# Tuning a nanobody against ribosomal protein bL21

The target, large ribosomal subunit protein bL21: MYAIIKTGGKQYKVAEGDSVFVEKLDAAEGSEVTFDEVILVANGDDVKVGTPLVDGAKVTAKVEKQGKEKKVVTFKYKPKKHSHSKYGHRQPYTKVTVEKIEA

The starting nanobody: QVQLQESGGGLVQAGGSLRLSCAASGSISDDTLMGWYRQAPGKQRELVAHSFKSYVTNYADSVKGRFTISRDNAKNTVYLQMNSLKPEDTAVYYCNALDFRSKYQADDYWGQGTQVTVSS

Predicted complex (target, then binder):
Amino acid sequence: MYAIIKTGGKQYKVAEGDSVFVEKLDAAEGSEVTFDEVILVANGDDVKVGTPLVDGAKVTAKVEKQGKEKKVVTFKYKPKKHSHSKYGHRQPYTKVTVEKIEA
Amino acid sequence: QVQLQESGGGLVQAGGSLRLSCAASGSISDDTLMGWYRQAPGKQRELVAHSFKSYVTNYADSVKGRFTISRDNAKNTVYLQMNSLKPEDTAVYYCNALDFRSKYQADDYWGQGTQVTVSS
């Protein structure tokens, strides 16, 4: 059984017990979050597709970590061309563990 | 890695029909959620139809019974047959592919759109 959720403008395939890296959420590590924008729920051959969201569907997850991707740093003696560009900012993320899919 | 190109738009009188095509440059599988969306001037983009696997289709209430989505995975192409067209169907129509072959994040691809204009 899996769901497609939408959060932070992106879509993720999730199953119960999965760890998933999503766009940063405003939630404390260790807290529980609910994703109520569910595009699709598949349980074997029983598939529900939303219009655009599946009514009454939700996914509950635990927030494991708030972080950023590690910034790539090039260690050369010509730093101005390999300095961290103003666009080298790492993407913030939230790691969650999926606890329950309700559909 | 997937590029989508819509075609088949144009000007048609109310009550007429058009068939839109969406050609994909990469492979489309049964695990790809294909969709048609539309956006009229000054409005938000809205869902028109979804196709998932060979047997799942879904439609916005405003187009049910008039529009039919179909897919041909061998040709990497998705179609939207639009019948009994109304002036309110006037919009730019976008093809969308949501590919779940990636482990975590689904890959989201959009076409450039094709204009459909329905005159009264």

The site consists mostly of target strands. On one side, the binder's CDR2 residues H50, F52 and V56 cover a hydrophobic patch of target L40, V47 and V49, while binder L47 and N58 meet target T51 in the adjoining loop. On the other, CDR3 runs along target Q11 to K13, forming backbone hydrogen bonds through binder Y104 and A106. Numbering is sequential along each chain and follows no antibody scheme.

All structures and outcomes here come from computation, so they are plausible predictions that no experiment has checked. Each trial makes one substitution in the running best, initially the starting nanobody.

## 1. What does F100Y do in CDR3?

Predicted binding is reduced. Binder F100 rests against target I4, and with tyrosine there the complex cannot be modelled reliably. The added hydroxyl may be unwelcome beside a hydrophobic side chain.

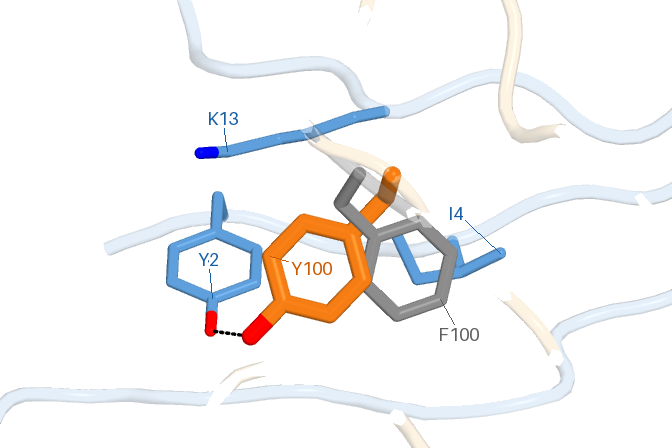
F100Y is shown with the old side chain in gray, the new one in orange, and target Y2, I4 and K13 in blue. Here and below, any dashes link polar atoms that lie close in one sampled model; the text counts only contacts that most of the models share.

## 2. How does V56M fare in CDR2?

The modelled interface deteriorates. The binder's valine sits against target V47 and V49, whereas the methionine variant has no dependable placement. A long, flexible chain probably suits this patch less than a compact one.

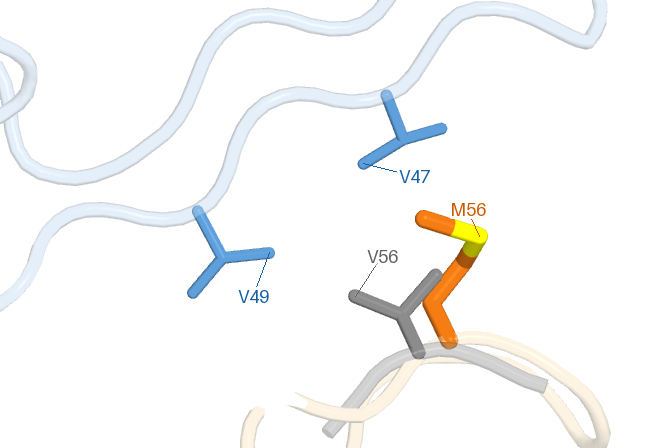
V56M is shown beside target V47 and V49.

## 3. What happens with S102Y in CDR3?

Predicted affinity increases greatly, and this design becomes the running best. Neither serine nor tyrosine makes a lasting contact with the target, but binder F100 now reaches target Q11 and Y12, and binder Y104 also meets that Y12. The larger residue may act indirectly, by favoring a loop shape that fits the strand.

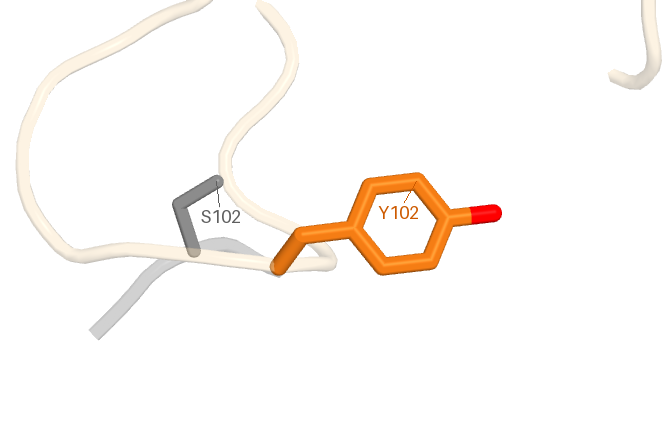
S102Y is shown with no target residue close enough to draw.

## 4. What follows from L33V in CDR1?

Predicted binding is sharply reduced. Binder L33 only grazes target I39 and V49, yet shortening it leaves no trustworthy model of the complex. Such light contact hardly explains the loss, so the leucine may also support the neighboring binder loops.

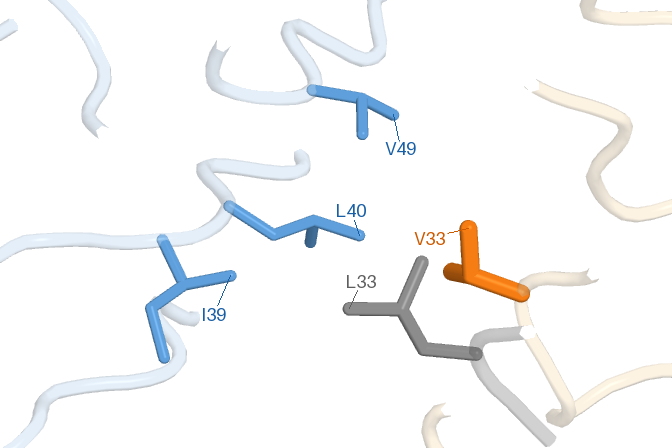
L33V appears with target I39, L40 and V49.

## 5. How does A106P play out in CDR3?

The modelled interface deteriorates badly. Binder A106 shares a backbone hydrogen bond with target Q11. Proline touches target Q11 and Y12, but it has no amide hydrogen and the bond disappears, which is the likely cause.

Binder F100 also loses target Q11 and Y12, and binder Y104 loses the latter. New contacts from binder F52 to target V49 and binder F100 to target Y2 do not compensate.

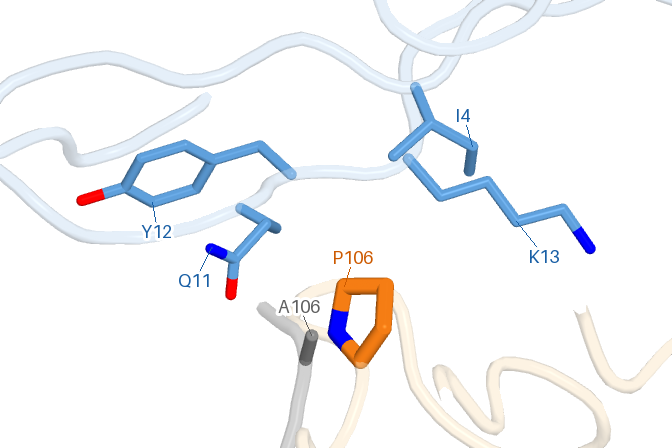
A106P is drawn among target I4, Q11, Y12 and K13.

## 6. What is the effect of V56L in CDR2?

Predicted affinity decreases. Valine touches both target V47 and V49, while leucine keeps only V47. Leucine and methionine are both hydrophobic, so their results suggest that valine's short, branched shape is what matters.

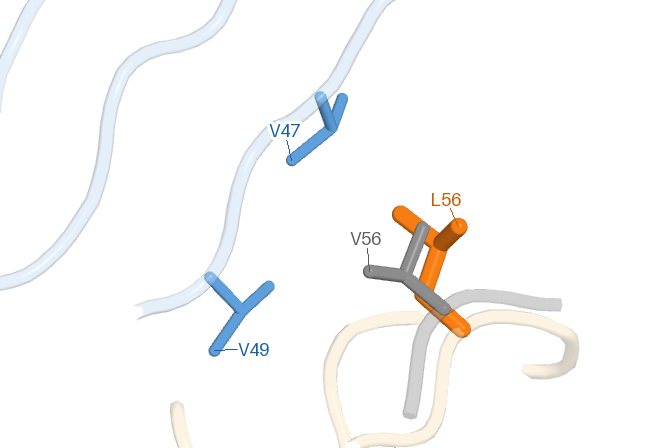
V56L appears next to target V47 and V49.

## 7. What does F52M do in CDR2?

Predicted binding is much reduced. The binder's phenylalanine spans target L40 and V47, but methionine reaches only L40, and binder F100 loses target Q11 and Y12. A broad, rigid ring seems to cover this patch better than a slender chain.

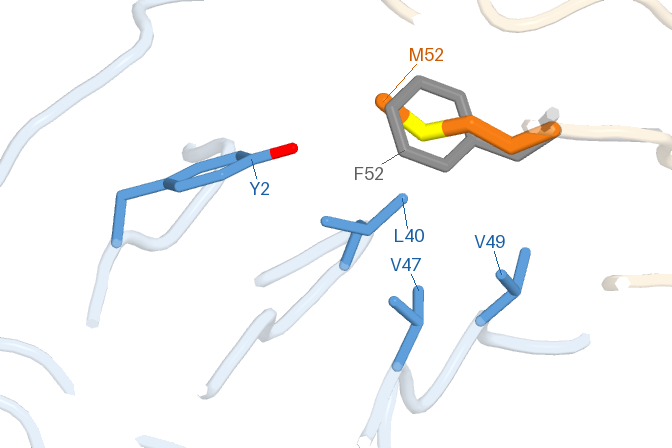
F52M is shown with target Y2, L40, V47 and V49.

## 8. How does F100R fare in CDR3?

Predicted affinity decreases steeply. In the running best, binder F100 nestles among target I4, Q11, Y12 and K13, and with arginine no reliable arrangement emerges. A positive charge is probably costly beside the target's nonpolar I4 and positive K13.

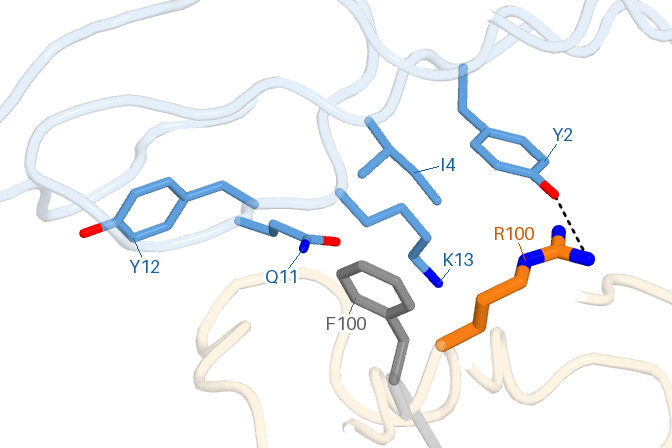
F100R is drawn with target Y2, I4, Q11, Y12 and K13.

## 9. What happens with Y104T in CDR3?

Predicted binding is essentially unchanged, and the running best keeps tyrosine. Threonine preserves the contacts with target Y12 and V20 and the backbone bond to target K13, but gives up a hydrogen bond to the backbone of target F21. Binder F100 exchanges target Q11 and Y12 for Y2, which cautions against explaining other outcomes by those two contacts alone.

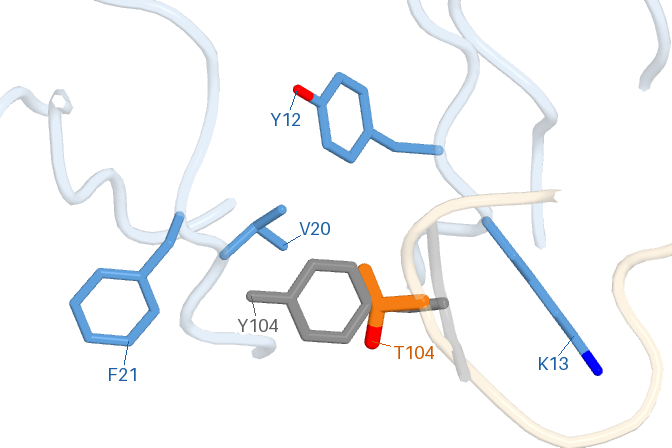
Y104T appears alongside target Y12, K13, V20 and F21.

## 10. What follows from Y55R in CDR2?

Predicted affinity stays about level, so the substitution is not carried forward. Binder Y55 merely brushes target D45 and V47, and arginine finds no stable partner. Having an acidic residue nearby does not guarantee a salt bridge.

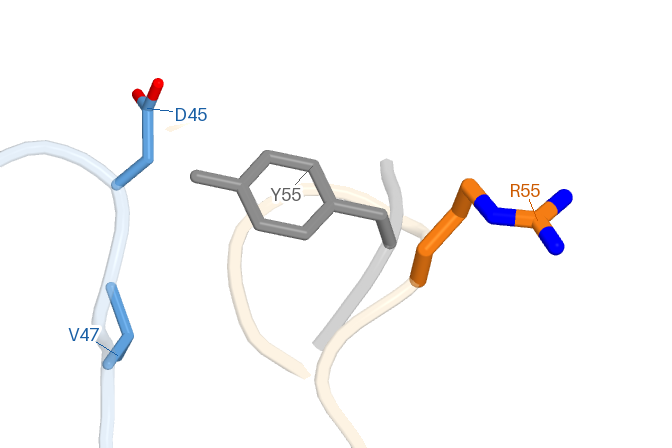
Y55R is shown near target D45 and V47.

## 11. How does N58G play out in CDR2?

The modelled interface improves, and N58G joins S102Y in the running best. Asparagine hydrogen bonds to the backbone of target V49 and leans on target T51, while glycine scarcely reaches either. These contacts do not explain the gain. Removing the side chain might relieve crowding or let the binder's backbone relax.

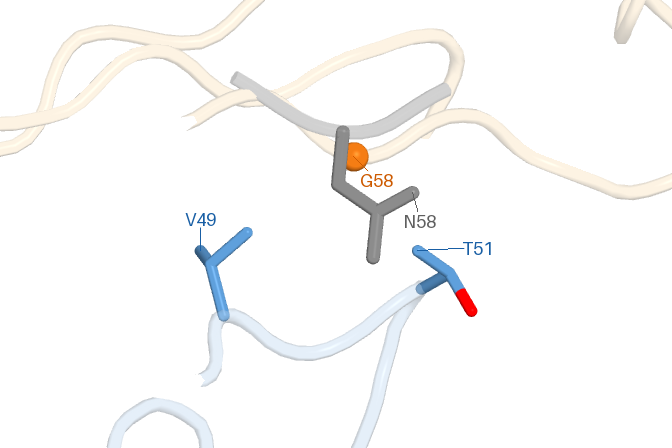
N58G is drawn beside target V49 and T51.

## 12. What is the effect of D108P in CDR3?

Predicted binding is reduced. Aspartate and proline both make only glancing contact with target Q11, so the contacts offer no clear reason. Proline may restrict the loop, or the polar side chain may be missed.

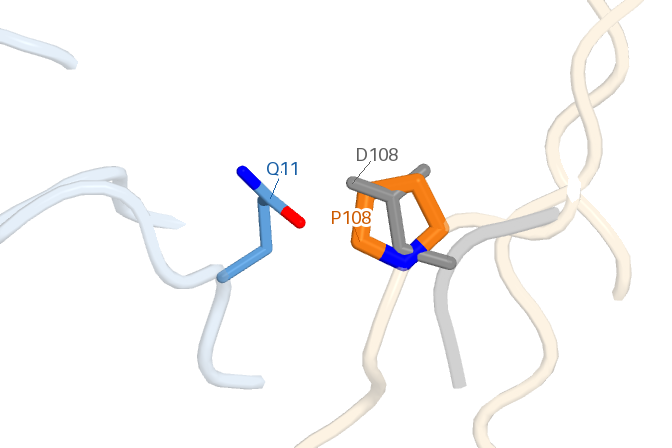
D108P appears with target Q11.

## 13. What does D108F do at the same position?

Predicted affinity decreases. Phenylalanine lies against target Q11 and I39, touching more than aspartate does, but binder A106 loses its packing against that Q11. The ring may disturb its neighbor, and the two trials together hint that a small polar residue belongs here.

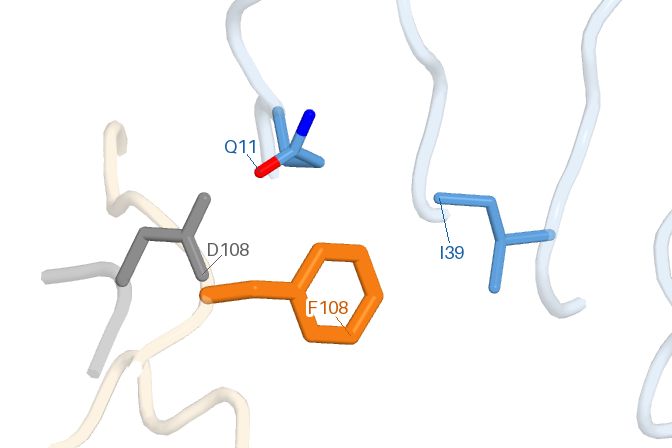
D108F is shown with target Q11 and I39.

## 14. How does K53D fare in CDR2?

The modelled interface deteriorates. Binder K53 just skims target V47, and aspartate holds no consistent contact. So small a difference explains little, although the charge reversal could be unfavorable near the target's acidic D45.

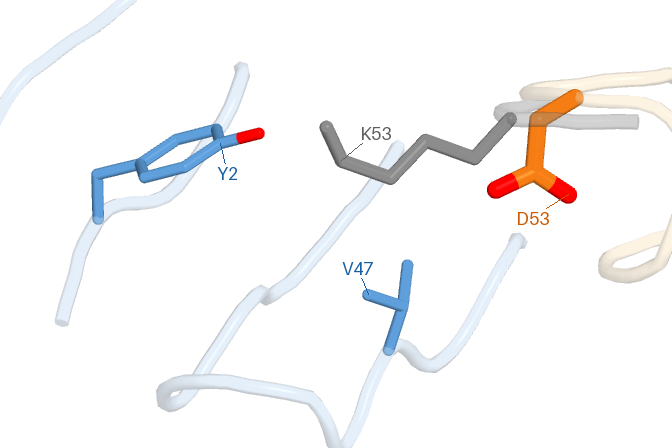
K53D is drawn with target Y2 and V47.

## 15. What happens with F52P in CDR2?

Predicted binding is greatly reduced. The ring's contacts with target L40 and V47 vanish, and the binder sits differently, with proline only grazing target Y2. Proline probably both uncovers the hydrophobic patch and distorts CDR2.

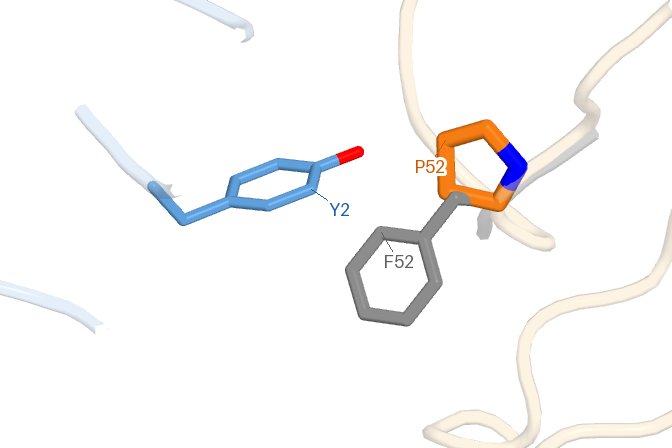
F52P is shown near target Y2, with the old binder laid onto the new pose.

## 16. What follows from Y104R in CDR3?

Predicted affinity holds roughly steady, and tyrosine stays. Arginine trades the contacts with target Y12, V20 and F21 for packing and a salt bridge with target D18. The backbone bond to target K13 survives with all three residues tried, suggesting that it matters more than any particular side chain.

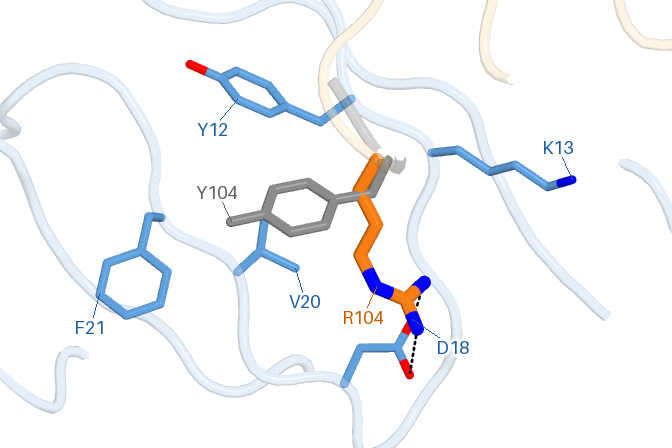
Y104R appears among target Y12, K13, D18, V20 and F21.

## 17. How does F100Y play out with S102Y and N58G present?

The modelled interface deteriorates severely. Tyrosine retains phenylalanine's contacts with target I4 and K13 but loses Q11 and Y12, and binder Y104 no longer bonds to the backbone of target F21. The hydroxyl is disfavored in both backgrounds, perhaps because it shifts the ring within a snug space.

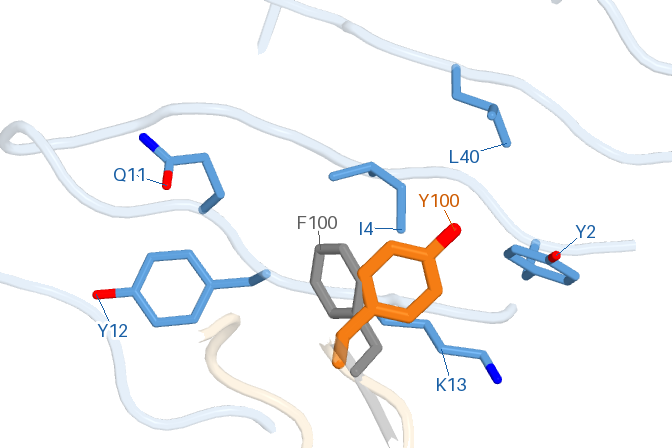
F100Y is drawn with target Y2, I4, Q11, Y12, K13 and L40.

## 18. What is the effect of F52I in CDR2?

Predicted affinity decreases. Like methionine, isoleucine keeps target L40 but loses V47. None of the three replacements bridges both residues, which points to the reach of the aromatic ring as the useful feature.

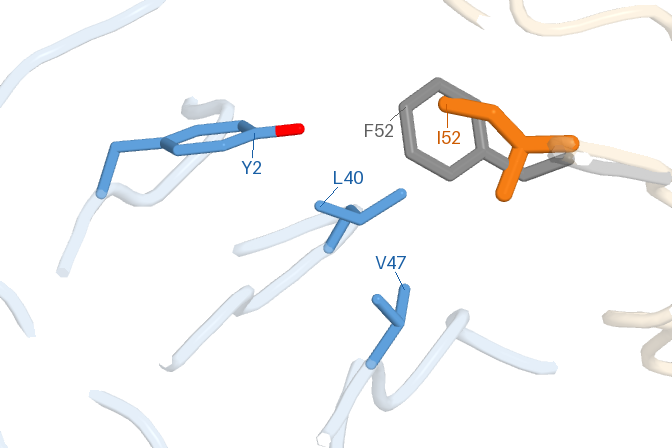
F52I is shown beside target Y2, L40 and V47.

## 19. What does K103S do in CDR3?

Predicted binding is improved, making this the running best. Neither lysine nor serine has a persistent target contact, so the reason is uncertain. Serine may suit the loop's shape, or removing a positive charge may ease the approach to a target strand bearing K10 and K13.

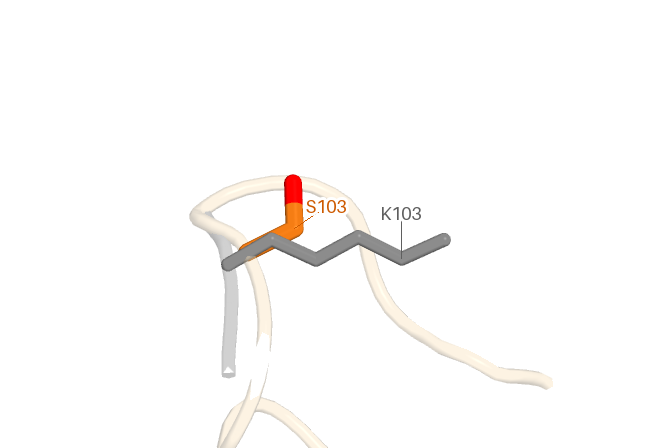
K103S appears with no target residue near enough to draw.

## The overall best design

The best design carries S102Y, N58G and K103S: QVQLQESGGGLVQAGGSLRLSCAASGSISDDTLMGWYRQAPGKQRELVAHSFKSYVTGYADSVKGRFTISRDNAKNTVYLQMNSLKPEDTAVYYCNALDFRYSYQADDYWGQGTQVTVSS

Its predicted binding is greatly improved over the start, and its interface is modelled with confidence. It also shows a contact between binder L47 and target P52, and hydrogen bonds from binder H50 to the backbone of target G50 and from binder D108 to target Q11. These cannot be assigned to any one substitution.

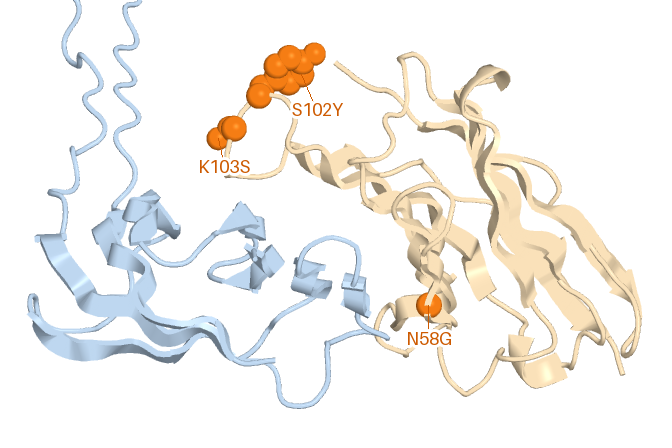
The final complex shows the target in pale blue, the binder in pale orange, and side chains that differ from the start as orange spheres.

## What this target wants from a binder

The predictions favor closely fitted cover for target L40, V47 and V49, with a phenylalanine ring at binder position 52, a compact valine at 56 and histidine at 50. Leucine at binder position 33 is worth keeping despite its light contact.

Along target Q11 to K13, they favor a CDR3 that pairs backbone to backbone through positions 104 and 106. Binder position 104 accepts varied side chains, while 106 appears to need its amide hydrogen. Phenylalanine is preferred at binder position 100 and aspartate at 108.

The modelled gains come from binder residues that end up with little direct contact: tyrosine at 102, glycine at 58 and serine at 103. The predictions argue against proline at binder positions 52, 106 and 108, longer chains at 56, aspartate at 53, a bulky ring at 108, and a hydroxyl or positive charge at 100.